# Mutations in a minibinder against a Corynebacterium YCII-related protein

The target was a YCII-related domain-containing protein from an unclassified Corynebacterium.

Target sequence: MKTFLITYMYDTESSTIDQLRPPHRVFLAQLKEEGKLVGSGRLVEGTGAGNAIIILQLSENSTIADVENLLEDDPFCNHNAIDGRTIQVWDPTLKIWD

Starting binder sequence: SLFEDDAEELAEILIEKLKNEPFFLGPNAKWLRSMMEKRSEAARSLDDLIETFFEIVEDFIEIAFDDVESEDARLVRRVAEEVVAEFLERRRRR

In silico complex, binder last:
């Protein structure tokens, strides 16, 4: 399995983000049902950049381009509601999941 | 699958009734279809299928909304009751 760390950046006061959050959450729930989602959530407090993270676990032959294509089904992305995102392959040396 | 077609019908009536709500986009329909398909396999009666449908609706509400007592959540619950009524009416006509 290959793990990806996605970070979204958006305006936390955006009414568009608030309106899209329900279908965005259900998009993530569908990824969870497909066995692709390790976890996701808002970054509520801190000194770092970013407003939300998504952690995906996909097949070993998956690429960043595959993740980009998958995320285009996210309402946050296909409604142009986010200011930016980053996608990184992550090597979780210590983890509590398989 | 004793109730596969019935499960699909419940999902499609729900999707049709919610399709114009701002909170309801394509991923919601996909998730609902998937959950109805998967969880209906265990149904042993029509009453059991309807109970499963309401459980899936509550799961949808808890996923989608921060406030499960919001006006949108209440709308989805009311619509779910209408879905079952419509579904049963269609069966009587068959």
């Amino acid at each position: 399995m290959k793990t990806f760390l996605i970070t979204y950046m958006y305006d936390t006061e955006s009414s568009t983000i608030d309106q899209l959050r329900p279908p965005h959450r259900v998009f993530l729930a569908q990824l969870k049902e497909e066995g692709k989602l390790v976890g996701s959530g808002r970054l509520v407090e801190g000194t770092g950049a970013g407003n939300a993270i998504i952690i995906l676990q996909l097949s070993e032959n998956s690429t960043i381009a595959d993740v980009e294509n998958l995320l285009e089904d996210d309402p946050f992305c296909n409604h142009n509601a986010i200011d930016g995102r980053t996608i990184q392959v992550w090597d979780p040396t210590l983890k509590i999941w398989d | 699958s004793l109730f596969e077609d019935d499960a699909e019908e419940l999902a499609e009536i729900l999707i049709e009734k919610l399709k114009n709500e701002p909170f309801f986009l394509g991923p919601n329909a996909k998730w609902l279809r998937s959950m109805m398909e998967k969880r209906s396999e265990a149904a042993r009666s029509l009453d059991d299928l309807i109970e499963t449908f309401f459980e899936i609706v509550e799961d949808f509400i808890e996923i989608a909304f921060d406030d499960v007592e919001s006006e949108d959540a209440r709308l989805v619950r009311r619509v779910a009751e209408e879905v079952v009524a419509e579904f049963l009416e269609r069966r009587r006509r068959r």

All structures and binding outcomes reported here were computed rather than measured.

## F23W, F60Y and A64V

Together, F23W, F60Y and A64V were predicted to weaken binding greatly relative to the starting design, the initial baseline. Binder F23 and A64 had rested against target P22, and binder F60 against target V26. With all three enlarged, no reliable complex emerged, possibly because of crowding.

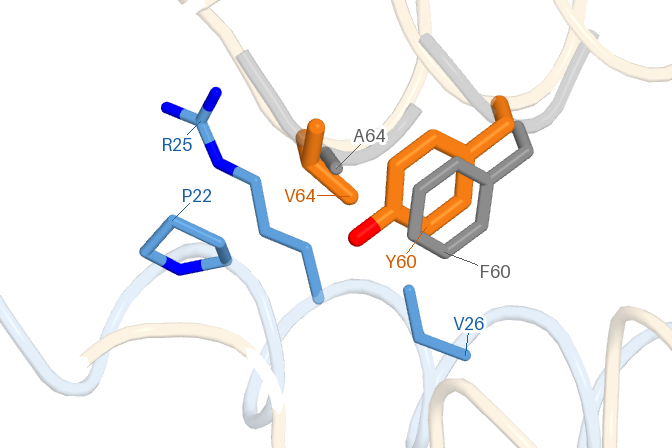
A64V and F60Y are shown with old side chains gray, new ones orange, and target P22, R25 and V26 blue. The close-ups each come from a single predicted structure, whose polar contacts are dashed; only those that persist from model to model count as bonds in the text.

## I63T and F65N

After I63T and F65N, the modelled binder held the target more loosely than the baseline did. In binder helix 3, I63 had covered target R25, V26 and A29; threonine packed only against V26, although it made a backbone hydrogen bond with R25. Binder N65 and F23 lost contact with target P22. Reduced nonpolar burial probably outweighed the new bond.

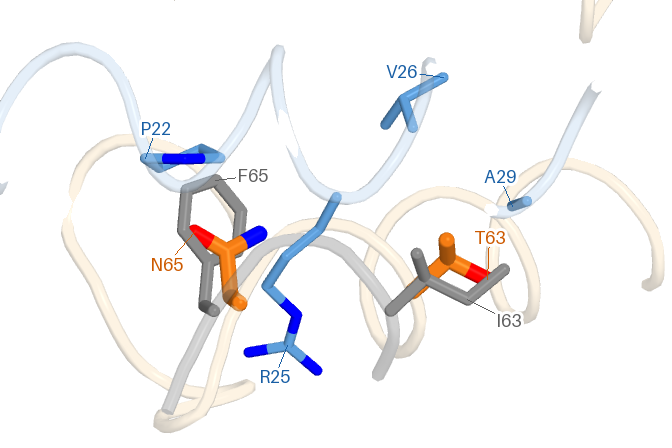
I63T and F65N are shown with target P22, R25, V26 and A29.

## P22Y, K30F and A64L

As a result of binder mutations P22Y, K30F and A64L, predicted affinity decreased sharply. The binder's P22 had only grazed target Q19, but its K30 had formed a salt bridge with target E34. The variant could not be placed reliably, perhaps because that charge was gone or leucine crowded target P22.

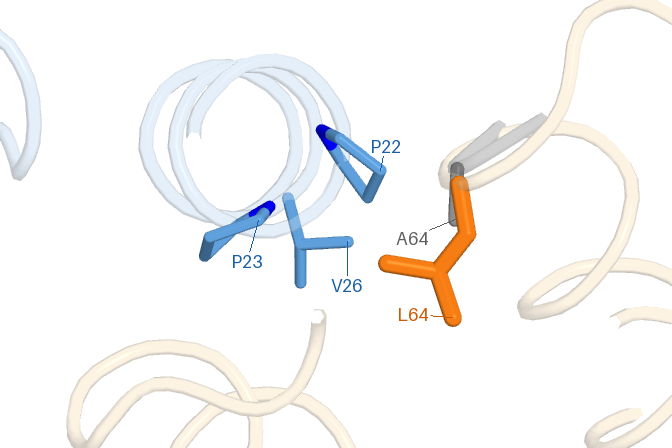
A64L is overlaid on the baseline pose beside target P22, P23 and V26.

## L25S

For L25S, binding was expected to fall. This binder loop leucine had lain against target P23 and P75, whereas serine only brushed P23 and seemed too short to span both rings. Binder P27 also lost target P75, and a new backbone hydrogen bond between binder W31 and target Q30 did not compensate.

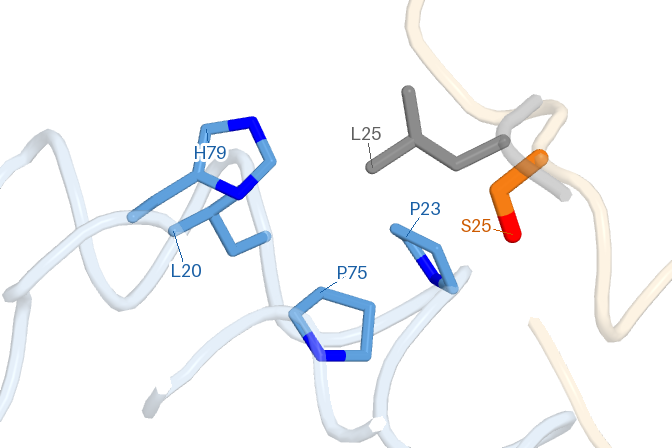
L25S is shown with target L20, P23, P75 and H79.

## A64D and F65L

Following A64D and F65L, the complex showed severely impaired predicted binding. Both original residues had contacted target P22, and the variant had no dependable placement. Burying a carboxylate beside that nonpolar ring may have been costly, although the mutations were not separated.

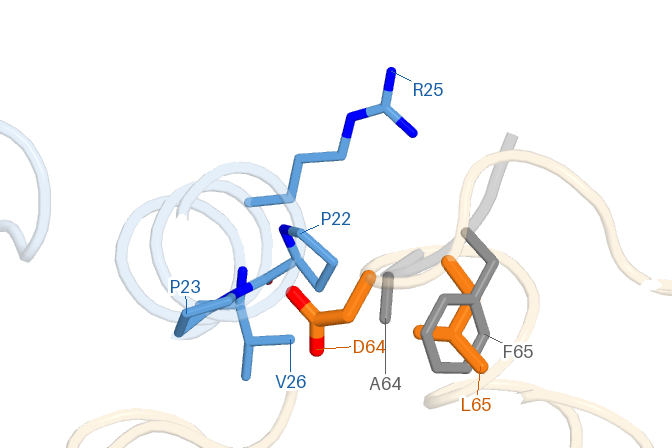
A64D and F65L are overlaid on the baseline pose near target P22, P23, R25 and V26.

## F65M

F65M alone was predicted to weaken binding greatly. The binder's loop phenylalanine had packed against target P22, while methionine merely skimmed target R25. Aromatic rings stack well on proline, which suggested that hydrophobicity alone was insufficient here.

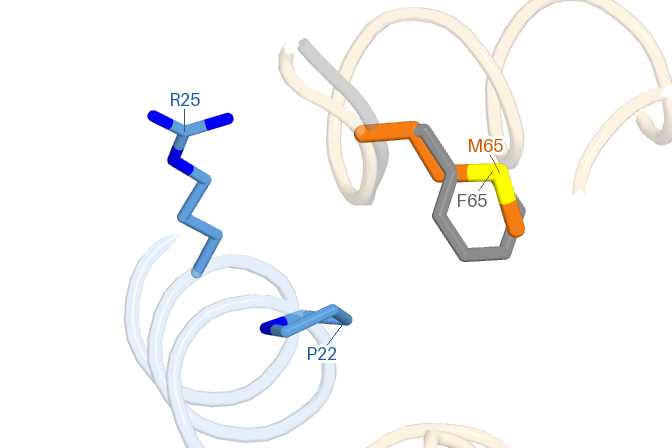
F65M is shown with target P22 and R25.

## A64Y and F65Q

After A64Y and F65Q, the binder was expected to hold on far more loosely than the baseline. No credible arrangement replaced the original packing against target P22. Tyrosine may have been too bulky for binder position 64, while glutamine removed the neighbouring ring.

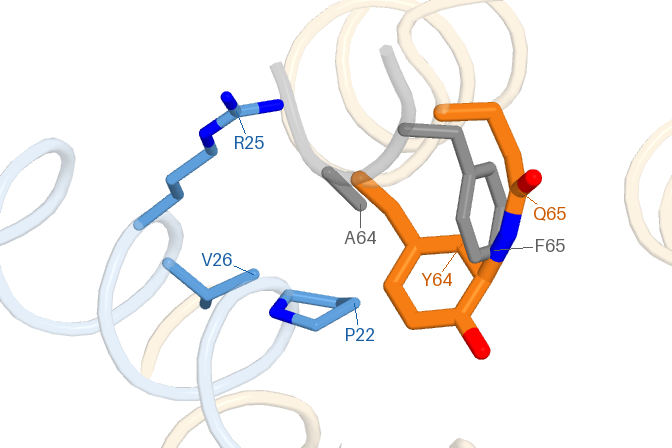
A64Y and F65Q are shown with target P22, R25 and V26.

## D66V

As a result of D66V, computed affinity decreased. The binder's loop aspartate had formed salt bridges with target R25 and R42. Valine scarcely reached R25, although binder I63 gained a backbone hydrogen bond to it. Either the lost charge or valine's branched shape could have been responsible.

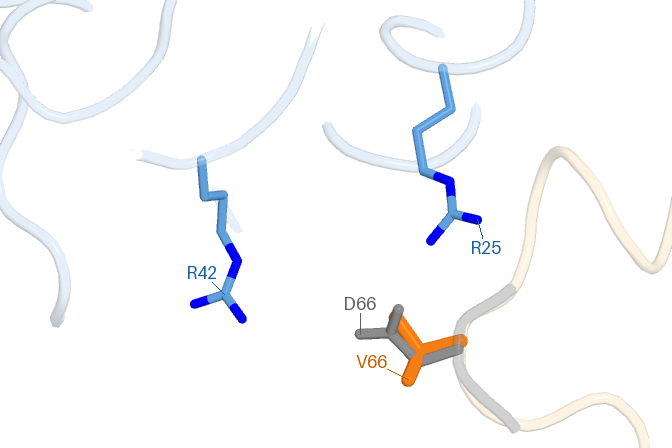
D66V is shown with target R25 and R42.

## D66M

For D66M, binding was expected to hold roughly steady. Methionine also gave up the salt bridges, only grazing target R21 and R25, and binder I63 gained the same hydrogen bond. Valine's penalty therefore probably involved its β-branching, which restricts loop conformation, more than charge alone. The starting design remained the baseline.

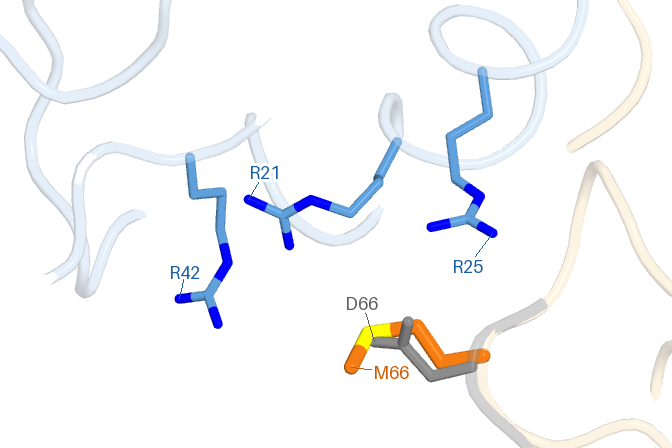
D66M is shown with target R21, R25 and R42.

## W31F and S34F

Following W31F and S34F, the complex showed improved predicted binding, and both helix 2 mutations entered the baseline. Binder F31 preserved tryptophan's contacts with target V26, A29 and Q30. Where serine had hardly reached target Q30, binder F34 lay across target Q30, E33 and E34. That added surface plausibly helped, although neither mutation was tested alone. Binder D66 lost its bridge to target R42.

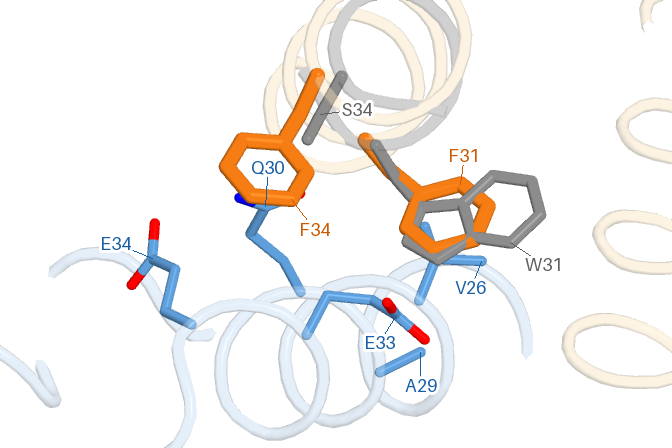
W31F and S34F are shown with target V26, A29, Q30, E33 and E34.

## D5S, L25Q and G26P

D5S, L25Q and G26P were predicted to strengthen binding and were carried forward together. Binder Q25 kept leucine's contacts with target P23 and P75 and added packing and a hydrogen bond with target H79. Binder N28 and F31 gained backbone-mediated hydrogen bonds with target P23 and Q30, respectively, while binder P27 shifted from target F27 and P75 to D73. Binder positions 5 and 26 made no persistent contact before or after, though proline may have stiffened the start of helix 2.

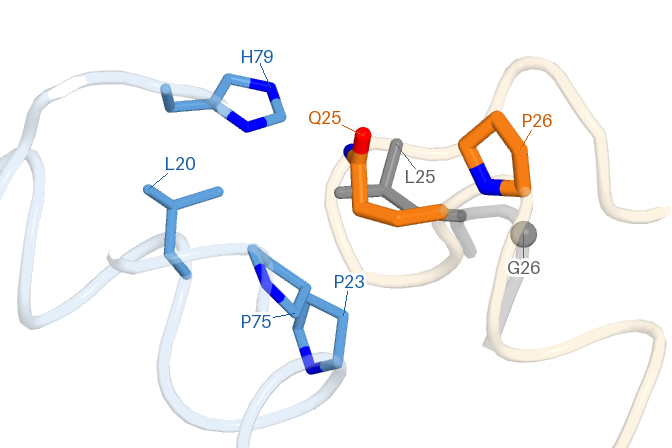
L25Q and G26P are shown with target L20, P23, P75 and H79.

## P27K and I63W

After P27K and I63W, the modelled binder held on far more loosely than the baseline. Binder P27 had met target D73, and binder I63 had fitted against target R25, V26 and A29. The variant lacked a reliable placement, perhaps through lost rigidity or tryptophan's bulk.

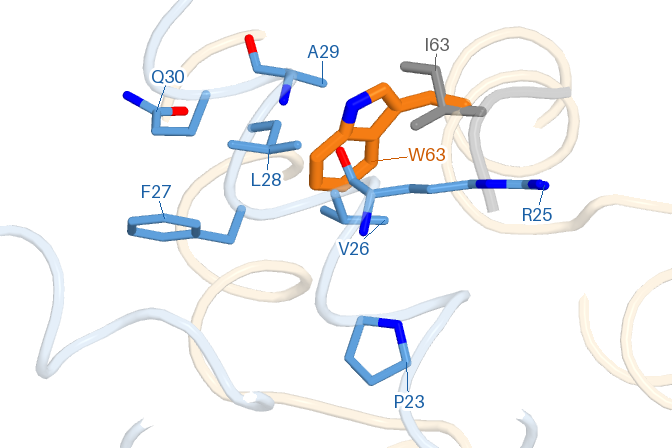
I63W is overlaid on the baseline pose near target R25, V26, A29 and their neighbours.

## P27N

As a result of P27N, predicted affinity decreased steeply. Asparagine contacted target F27 instead of D73, while binder F23 and Q25 lost packing against target P22 and H79, respectively. These wider losses suggested that proline had organized the preceding loop.

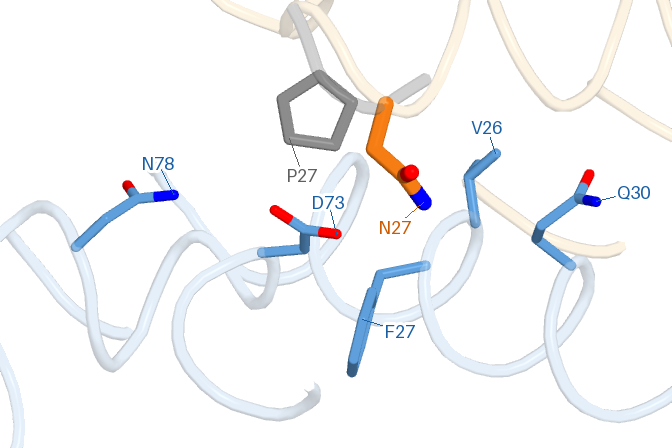
P27N is shown with target V26, F27, Q30, D73 and N78.

## Q25Y, K30Q and F65Y

For Q25Y, K30Q and F65Y, binding was expected to fall sharply. Binder Y25 touched target L20, P23 and H79 but lost P75 and the H79 hydrogen bond. Binder Q30 still met target Q30 but lacked the bridge to target E34. Binder Y65 retained target P22, whereas binder F23 lost it. The missing polar interactions may have contributed, but no mutation was isolated.

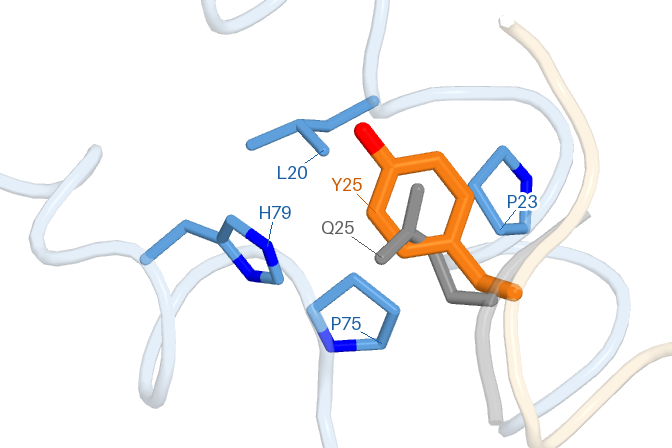
Q25Y is shown with target L20, P23, P75 and H79.

## F31I, F34W and D66N

Following F31I, F34W and D66N, predicted binding was severely impaired. In the baseline, binder F31 had covered target V26, A29 and Q30, binder F34 had met target E33, and binder D66 had paired with target R25. No trustworthy complex was obtained, so contacts could not identify the cause.

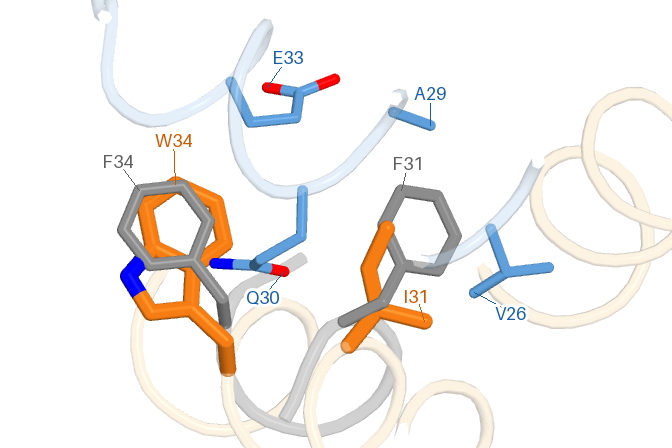
F31I and F34W are shown with target V26, A29, Q30 and E33.

## K30Y

K30Y was predicted to weaken binding greatly. The binder's lysine had lain along target Q30 and paired with target E34, whereas the variant found no convincing placement. A rigid, neutral ring probably could not replace a flexible, positively charged chain.

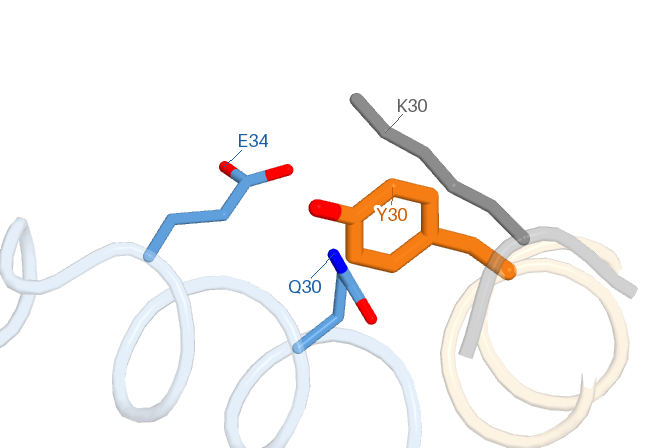
K30Y is overlaid on the baseline pose beside target Q30 and E34.

## N28S

After N28S, the modelled binder held on more tightly than the baseline, and the mutation was retained. Asparagine had packed against target P23 and V26 and hydrogen-bonded to the P23 backbone; serine only brushed them. Binder P27 returned from target D73 to F27 and P75, while binder Q25 lost target H79. The smaller residue may have let helix 2 settle better, but the contacts did not clearly explain the gain.

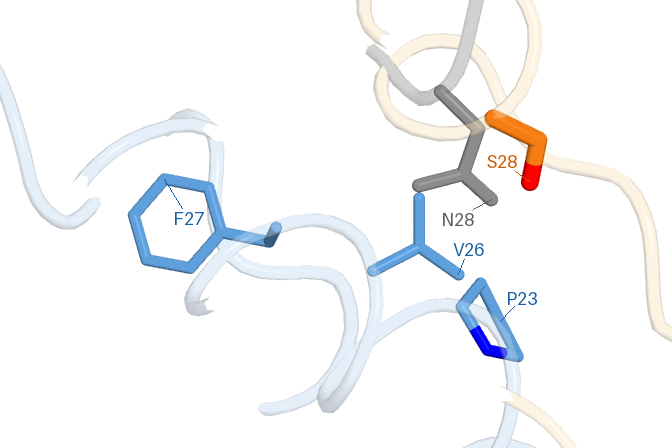
N28S is shown with target P23, V26 and F27.

## D66S

With D66S, computed affinity roughly held, and the baseline kept its aspartate. Serine exchanged the salt bridge with target R25 for a glancing contact, again suggesting that this charge pair was dispensable.

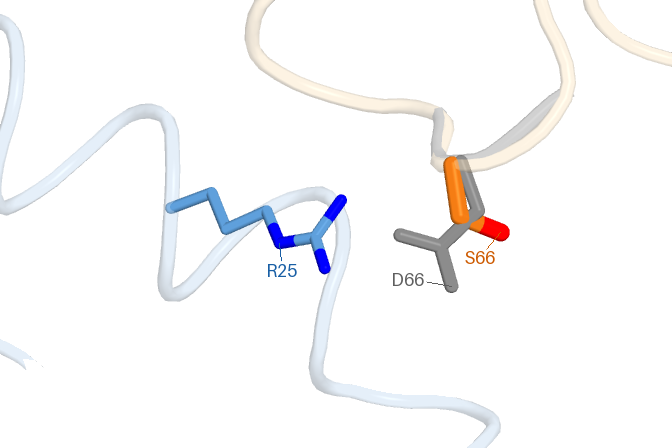
D66S is shown with target R25.

## F31Q

For F31Q, binding was expected to fall steeply. Glutamine kept target V26 and Q30 but lost A29. Binder M35 and I63 also lost packing against target E33 and R25, respectively, although I63 gained a backbone hydrogen bond with R25. A polar amide seemed poorly suited to this largely nonpolar patch.

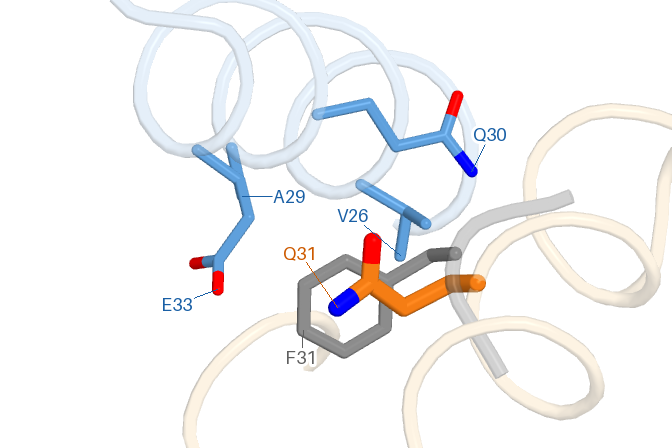
F31Q is shown with target V26, A29, Q30 and E33.

## The design with D5S, L25Q, G26P, N28S, W31F and S34F

The best design combined these six mutations and was predicted to bind far better than the starting design.

Final binder sequence: SLFESDAEELAEILIEKLKNEPFFQPPSAKFLRFMMEKRSEAARSLDDLIETFFEIVEDFIEIAFDDVESEDARLVRRVAEEVVAEFLERRRRR

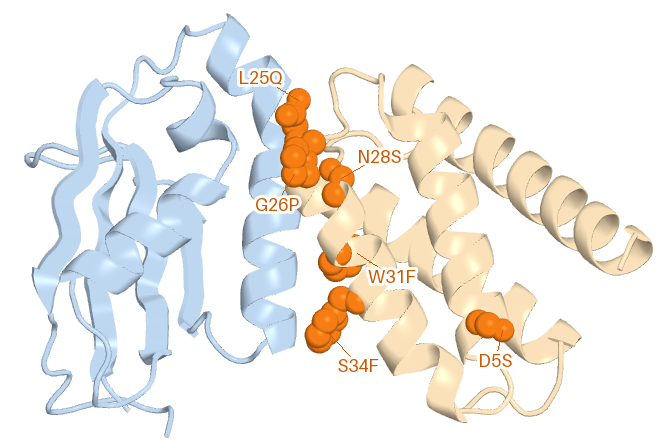
The final complex is shown with the target pale blue, the binder pale orange and the mutated side chains as orange spheres.

Overall, the predictions favored close packing along the target helix from P22 to E34. On the binder, they favored phenylalanine at 65 against target P22 and at 31 against target V26, A29 and Q30. They also favored proline at 27, lysine at 30 opposite target E34, and a residue at 25 able to span target P23 and P75, such as glutamine or leucine. Serine was preferred to asparagine at binder position 28, while support for binder F34 came only alongside W31F.

Binder F23, F60, I63 and A64 supplied further packing, and binder M35 and K38, never mutated, engaged target E33. The predictions disfavored enlarging binder positions 63 and 64, though only in combined variants, as well as removing the rings at 27, 31 or 65. Binder position 66 tolerated methionine or serine but not valine, suggesting that shape mattered there more than charge.